# Mutating a minibinder against a Comamonadaceae recombinase family protein

The target, a recombinase family protein from Comamonadaceae or possibly one domain of it: MTVWGYARVSTLEQNTAAQMAAFRRAGIDRVIQEKRSAVKDRPELEKLLARLQAGDVLVVYKLDRLARSVSHFVKVFDALKAKGVGFRSLTEAIETDTAQGRMFVHLLTAFAEFERELIRERCLAGQRAARAAGKTWGRKH

The starting design, an 84-residue minibinder: MSSDSEVRRNRRREARRFILRLLRLLLKKARYLRRRRRAHPDDDGGSGAADRLWRRFRRVKRELRLFLRYLDDDDDDAARRRRR

This is the structural model for those sequences.
Amino acid sequence: MTVWGYARVSTLEQNTAAQMAAFRRAGIDRVIQEKRSAVKDRPELEKLLARLQAGDVLVVYKLDRLARSVSHFVKVFDALKAKGVGFRSLTEAIETDTAQGRMFVHLLTAFAEFERELIRERCLAGQRAARAAGKTWGRKH
Amino acid sequence: MSSDSEVRRNRRREARRFILRLLRLLLKKARYLRRRRRAHPDDDGGSGAADRLWRRFRRVKRELRLFLRYLDDDDDDAARRRRR
């Protein structure tokens, strides 16, 4: 069992010391750092996810250091779950090895499912309105 | 060493803050959902999409509120146990 910290810092972050101090207080020595905005690719995170083994634990300072959206977090969590990897957030105090943590992930999954359906419905409604107006979707002619 | 109860209280406070943020994000969608339902009252346009989406909204909202209550009840139970 290995506990891995992941610390994402954006170019807009003024102070990363709070993240590193929180990892130190939690006794987490193995921390992968990555300078990326929330919306960009995460090559160090992807490498870490590929390396994690069953029984390992991924720890983040805060959920928004890991994922840009609830939907993105749920995708990462599904990958961790498929590998038997635990998850912990230090700020939101979420641990998947507890009943509270499992309830939390269930809520996030339900929220992400709602968001996906909302986006789909908005897209379909826009397409229906365009067809009713007799126009092609998108560009002018 | 800081007391373990102080650490547990701070952890619950942070969990509560996060759930409240999710609830606020969810409630921002309410205006769109109400518009959709008004445009299609008793929407039976084959799919019931507006009603289904509204039911999902209400379910997620209720589950977020139930989790907030769970966090609050856990605090109350711990306080009551200390007073015995």

The binder lays two helices against a mostly helical site. The target offers a greasy stretch that includes Phe104, Leu107, Leu108, Phe111, Phe114 and Leu118. At one end lie a loop and strand, Thr91 to Ile94, and at the other the charged Glu117, Glu121, Arg122 and Arg128.

Every structure and outcome here is computed, with nothing measured in a lab. Each variant is built on and compared with the current lead, initially the starting design.

## Lysine in place of Arg11

The predicted change in binding for this mutation is a large decrease. In the binder's first helix, Arg11 touches the target's Ala93 and forms a salt bridge with Glu95. Lysine keeps the charge but has less reach, which may matter in this design. The variant cannot be placed reliably and is dropped.

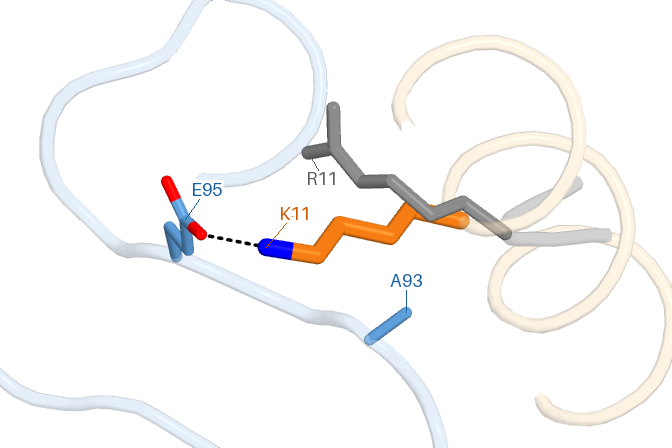
Lysine in place of Arg11 near Ala93 and Glu95, with the old side chain gray, the new one orange and target residues blue. Here and below, any dashes link polar atoms that lie close in one sampled model; a bond that most other predictions lack is treated as absent in the text.

## Phenylalanine in place of Leu53, serine in place of Glu63

The model reports greatly impaired binding for this second-helix pair. Leu53 nestles among the target's Phe114, Glu117, Leu118 and Glu121, while Glu63 only grazes the target. A rigid ring might crowd that niche, but the mutations are not separated and no dependable complex emerges.

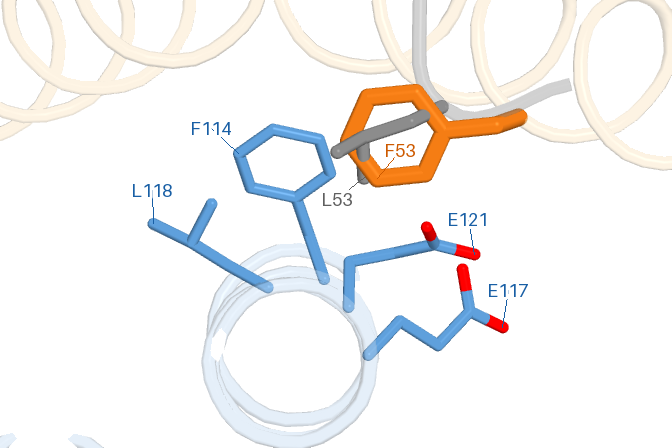
Phenylalanine in place of Leu53, with target Phe114, Glu117, Leu118 and Glu121.

## Leucine in place of Glu14

With this mutation, predicted binding weakens sharply. Glu14, in the first helix, rests against the target's loop at Thr91. A purely greasy side chain may suit this polar edge poorly, though the variant's placement is too uncertain to tell.

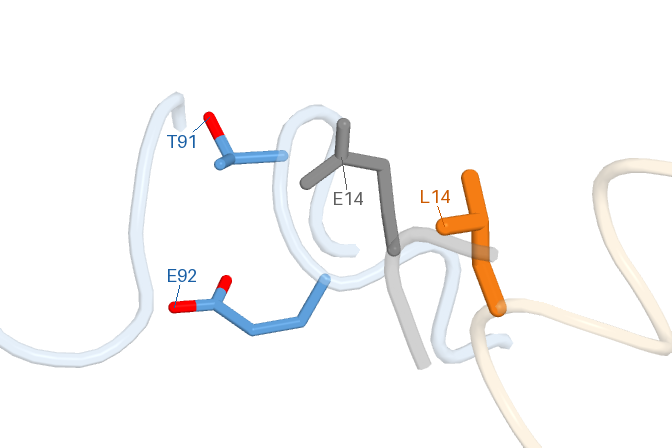
Leucine in place of Glu14, with target Thr91 and Glu92.

## Phenylalanine in place of Leu22, glutamine in place of Phe67

Placed in the current lead, these mutations shift predicted binding unfavorably. The binder moves, and position 22 trades the target's Phe111 for Phe104, Leu107 and Leu108. Phe67 covers the target's Gln100, Met103, Phe104 and Leu107, whereas glutamine merely brushes Met103. Losing that aromatic cover plausibly hurts, although either mutation could be responsible.

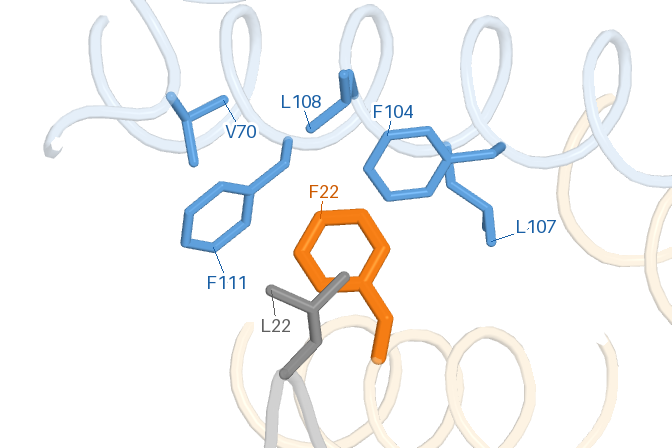
Phenylalanine in place of Leu22, with target Phe104, Leu107, Leu108 and Phe111.

## Arginine in place of Phe18, asparagine in place of Lys29

The computed change for this first-helix pair is a steep decrease in binding, with no trustworthy arrangement. Phe18 sits against the target's Leu63, Phe104 and Leu108, an unwelcoming spot for a charge. Asparagine is also shorter than Lys29, which lies across the target's Phe114 and Leu118. Both could contribute.

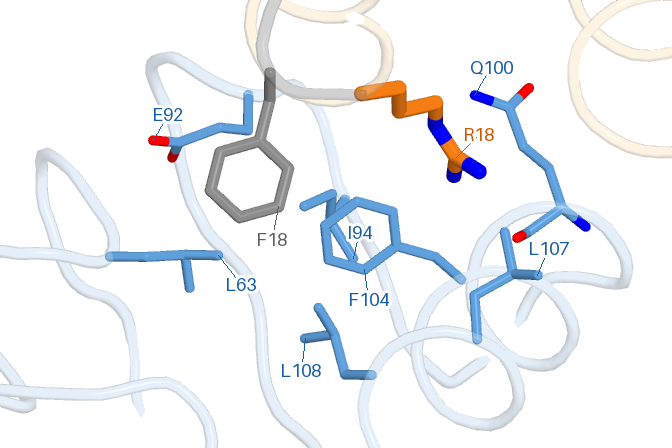
Arginine in place of Phe18, laid onto the earlier design's pose, near target Leu63, Phe104 and Leu108.

## Valine in place of Leu33, phenylalanine in place of Leu64

The model predicts severely impaired binding and cannot settle on a complex. Leu33 meets the target's Phe114, and Leu64 meets Leu107. Both replacements remain hydrophobic, so shape may be the problem: valine is shorter and less suited to helices, and phenylalanine is bulkier.

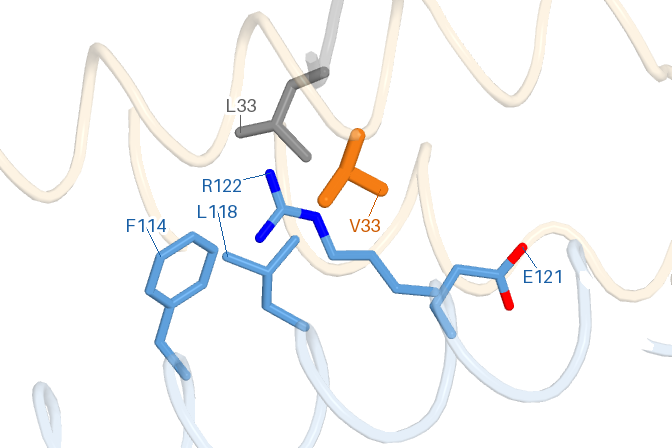
Valine in place of Leu33, laid onto the earlier design's pose, near target Phe114 and Leu118.

## Isoleucine in place of Phe18

With isoleucine here, modelled binding weakens greatly and the binder's position becomes uncertain. This single mutation suggests that greasiness alone is insufficient. The target's Leu63, Phe104 and Leu108 seem to need the broad face of phenylalanine.

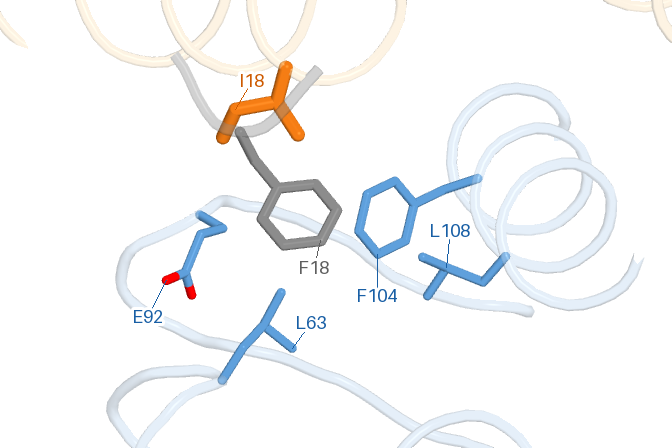
Isoleucine in place of Phe18, with target Leu63, Phe104 and Leu108.

## Alanine in place of Lys29, histidine in place of Tyr32

In the current lead, this pair shifts predicted binding far downward, leaving no credible placement. Alanine removes a positive charge near the target's Arg122, but also the chain covering Phe114 and Leu118. Histidine offers less surface than Tyr32, which lies against the target's Leu118 and Arg122. Lost packing may outweigh any relief from repulsion.

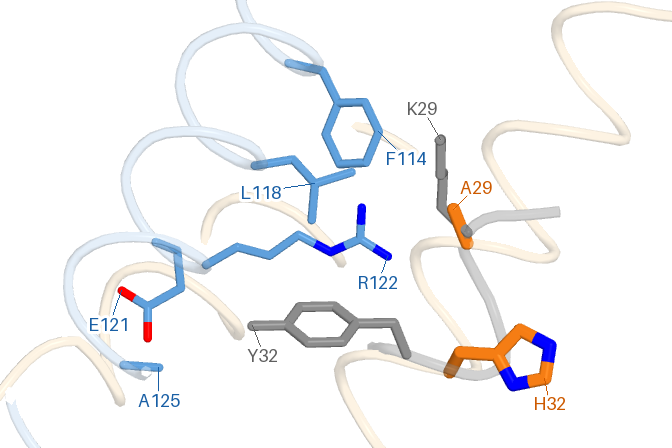
Histidine in place of Tyr32 and alanine in place of Lys29, laid onto the earlier design's pose, near target Phe114, Leu118 and Arg122.

## Proline in place of Glu63

The expected change in binding is a large decrease. Glu63 only skims the target's His106, Leu107 and Ala110. Proline makes firmer contact with Leu107, and salt bridges appear elsewhere, so the contacts do not explain the loss. Proline lacks a backbone amide hydrogen and probably disturbs the second helix.

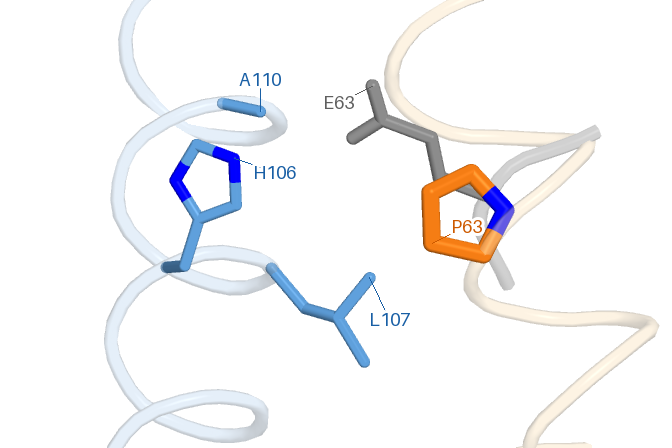
Proline in place of Glu63, with target His106, Leu107 and Ala110.

## Tyrosine in place of Glu14

The model reports essentially unaltered binding, and the current lead stays. Tyrosine touches the target's Thr91 just as glutamate does, so negative charge appears dispensable. Unlike leucine, both have a polar tip, which may suit this loop.

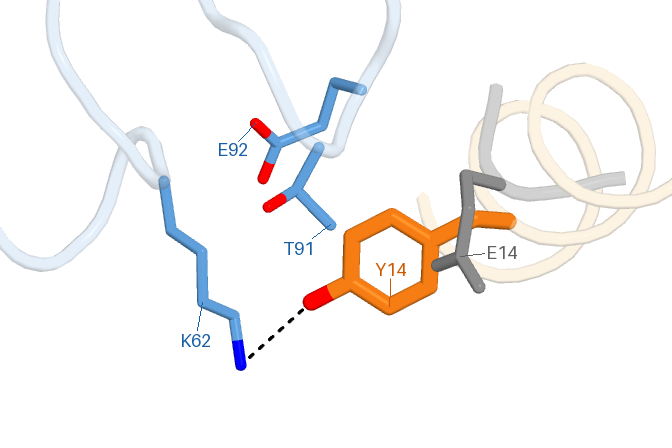
Tyrosine in place of Glu14, with target Lys62, Thr91 and Glu92.

## Asparagine in place of Arg12

With this first-helix mutation, predicted binding improves, and the variant becomes the current lead. Arg12 has no lasting contact with the target, and asparagine only brushes its Gln100, too little to explain the gain. Removing a charge from an arginine-rich helix might help indirectly.

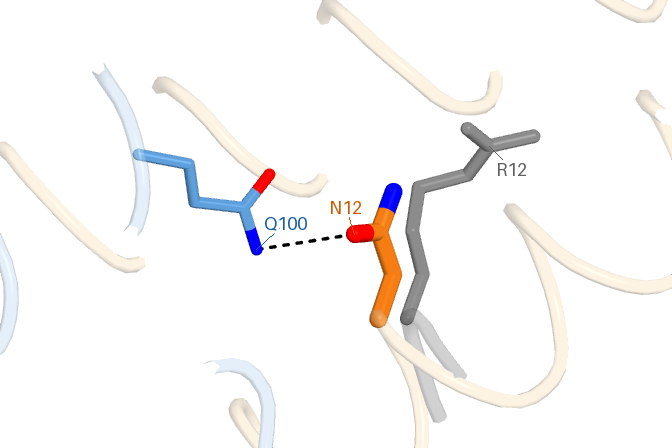
Asparagine in place of Arg12, with target Gln100.

## Tryptophan in place of Leu64

Added to the current lead, tryptophan moves computed binding sharply down, with no reliable complex. Leu64 now lightly touches the target's Leu107 and Phe111. Light contact need not mean spare room: both aromatic replacements tried here may be too bulky, though phenylalanine comes with a second mutation.

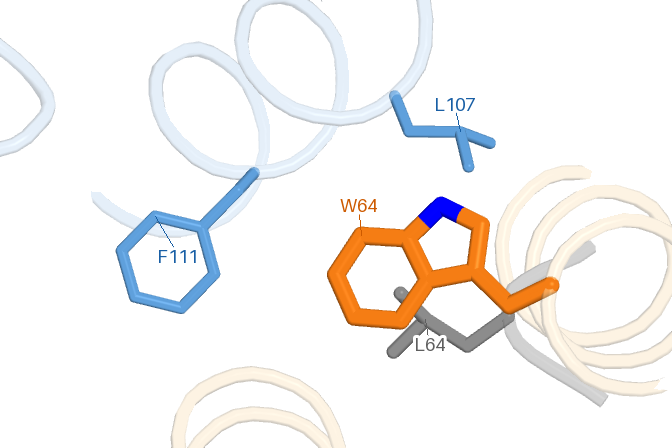
Tryptophan in place of Leu64, with target Leu107 and Phe111.

## Asparagine in place of Arg36, histidine in place of Glu63

The predicted effect of this pair is a large decrease in binding. Arg36 forms a salt bridge with the target's Glu121, while asparagine makes no stable contact. Glu63, which in this lead hydrogen-bonds to the target's His106, gives way to a histidine against Leu107. Either lost polar link could matter.

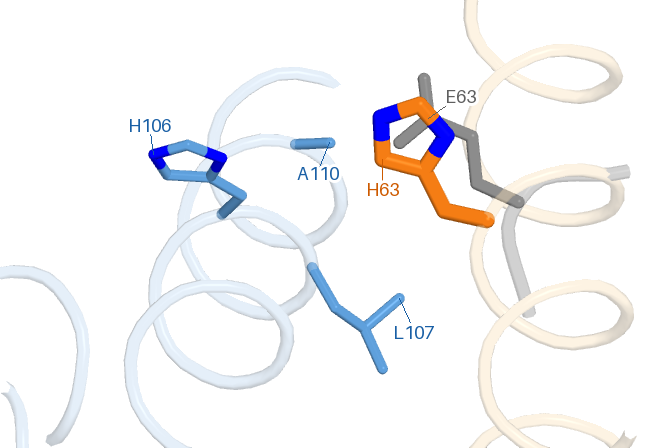
Histidine in place of Glu63, with target His106, Leu107 and Ala110.

## Lysine in place of Phe57

The model indicates impaired binding. Lysine, in the second helix, still reaches the target's Phe114, but a flexible, charged chain is probably a poorer partner than another ring. Elsewhere, the binder's Leu25 and Lys29 gain contacts while its Phe67 loses the target's Leu107.

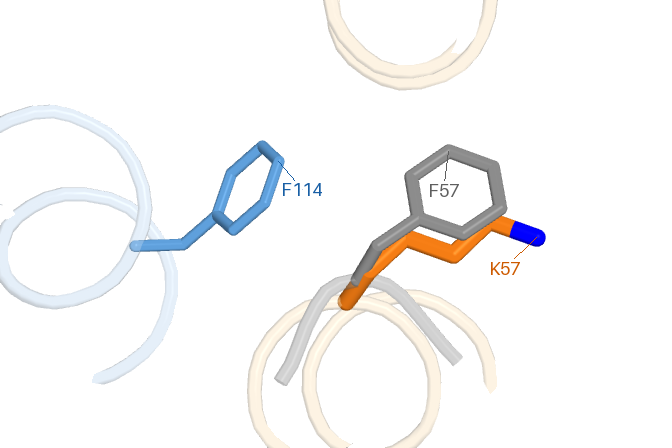
Lysine in place of Phe57, with target Phe114.

## Arginine in place of Glu14, histidine in place of Phe18

With these mutations, predicted binding weakens greatly. Arginine swaps packing against the target's Thr91 and Glu92 for a hydrogen bond to the Thr91 backbone. Histidine keeps the target's Phe104 but loses Leu63 and Leu108. That fits a need for a large nonpolar ring at 18, though arginine may share the blame.

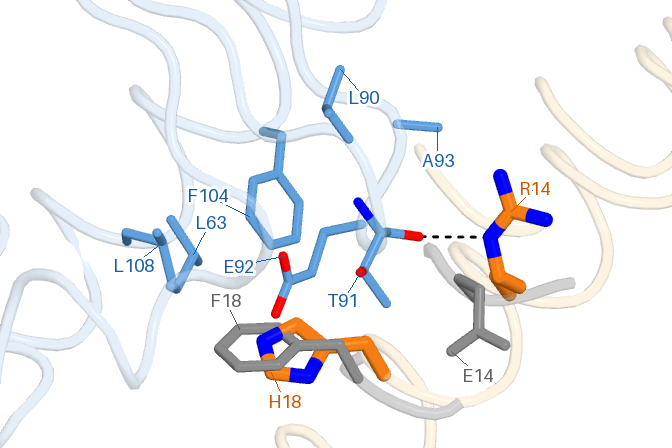
Histidine in place of Phe18 and arginine in place of Glu14, with target Leu63, Thr91, Glu92, Phe104 and Leu108.

## Leucine in place of Ala15, alanine in place of Asp77

Introduced together, these mutations shift predicted binding favorably, and both join Asn12 in the current lead. Ala15 scarcely reaches the target's Gln100, whereas leucine settles against Glu92, Ile94 and Phe104, apparently filling space beside the greasy stretch. The binder's Leu64 firms up against the target's Phe111, while its Phe18 loses Leu108. Position 77 has no stable target contact before or after, so leucine is the likelier cause, but it is not tested alone.

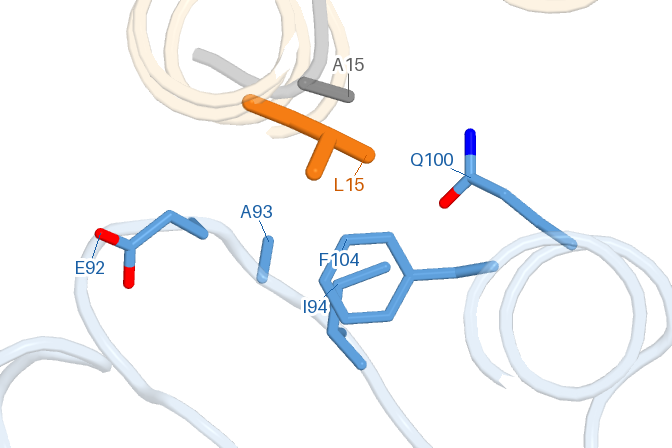
Leucine in place of Ala15, with target Glu92, Ile94, Gln100 and Phe104.

## Glutamate in place of Gly45

The computed change in binding is about nil, so the mutation is not kept. Gly45, in the binder's loop, grazes the target's Arg128. Glutamate could in principle pair with that charge, but forms no persistent contact.

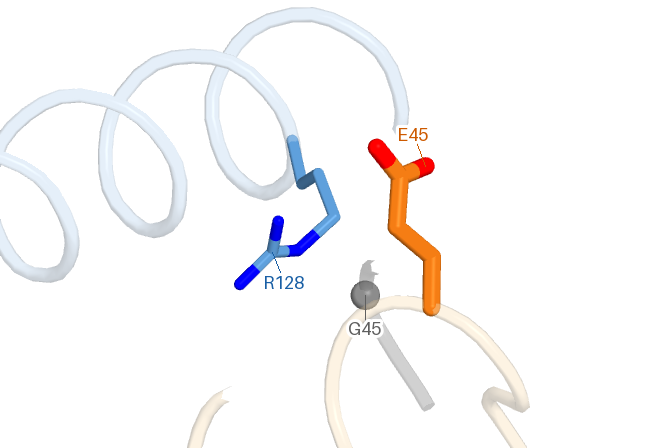
Glutamate in place of Gly45, with target Arg128.

## Lysine in place of Arg11, leucine in place of Glu63

The model finds binding roughly unaltered, and neither mutation is kept. Lysine loosens contact with the target's Glu92 and Ala93, leucine skims its Leu107 and Ala110, and the binder's Lys29 gains a salt bridge to target Glu115. Why is lysine tolerated now? In this lead Arg11 has no bridge to the target's Glu95 to lose, though compensation by Leu63 or the earlier mutations is also possible.

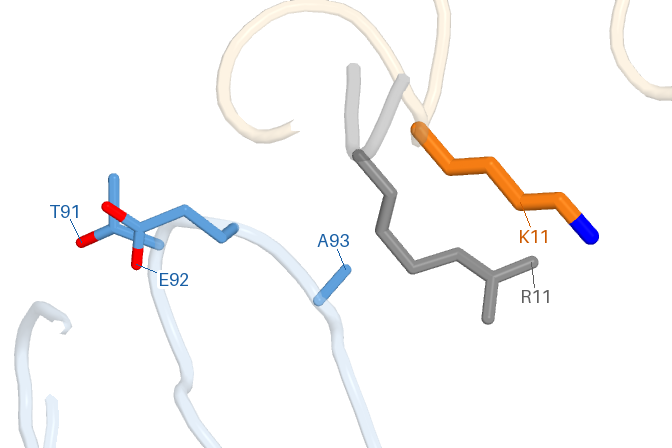
Lysine in place of Arg11, with target Thr91, Glu92 and Ala93.

## What the target wants from a binder

The best design by prediction carries asparagine in place of Arg12, leucine in place of Ala15 and alanine in place of Asp77: MSSDSEVRRNRNRELRRFILRLLRLLLKKARYLRRRRRAHPDDDGGSGAADRLWRRFRRVKRELRLFLRYLDDDDDAAARRRRR

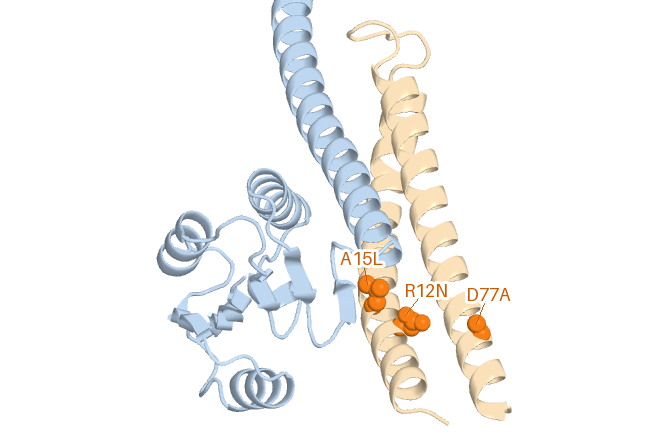
The final complex, with the target pale blue, the binder pale orange and side chains that differ from the start as orange spheres.

The predictions favor close-fitting hydrophobic side chains along both binder helices. The clearest cases are phenylalanine at 18 against the target's Leu63, Phe73 and Phe104, phenylalanine at 57 against Phe114, and leucine at 64 against Leu107 and Phe111. Paired mutations give less certain support to the binder's Leu15, Leu22, Leu33, Leu53 and Phe67.

At the edges, they favor asparagine over arginine at binder position 12, and glutamate or tyrosine over leucine at 14. More tentatively, they support keeping Lys29 and Tyr32 over the target's Leu118, and Arg36 paired with its Glu121. The preference for arginine at 11 appears to depend on context.

They disfavor proline within the second helix, extra bulk at 64, and smaller or charged replacements for the interface phenylalanines.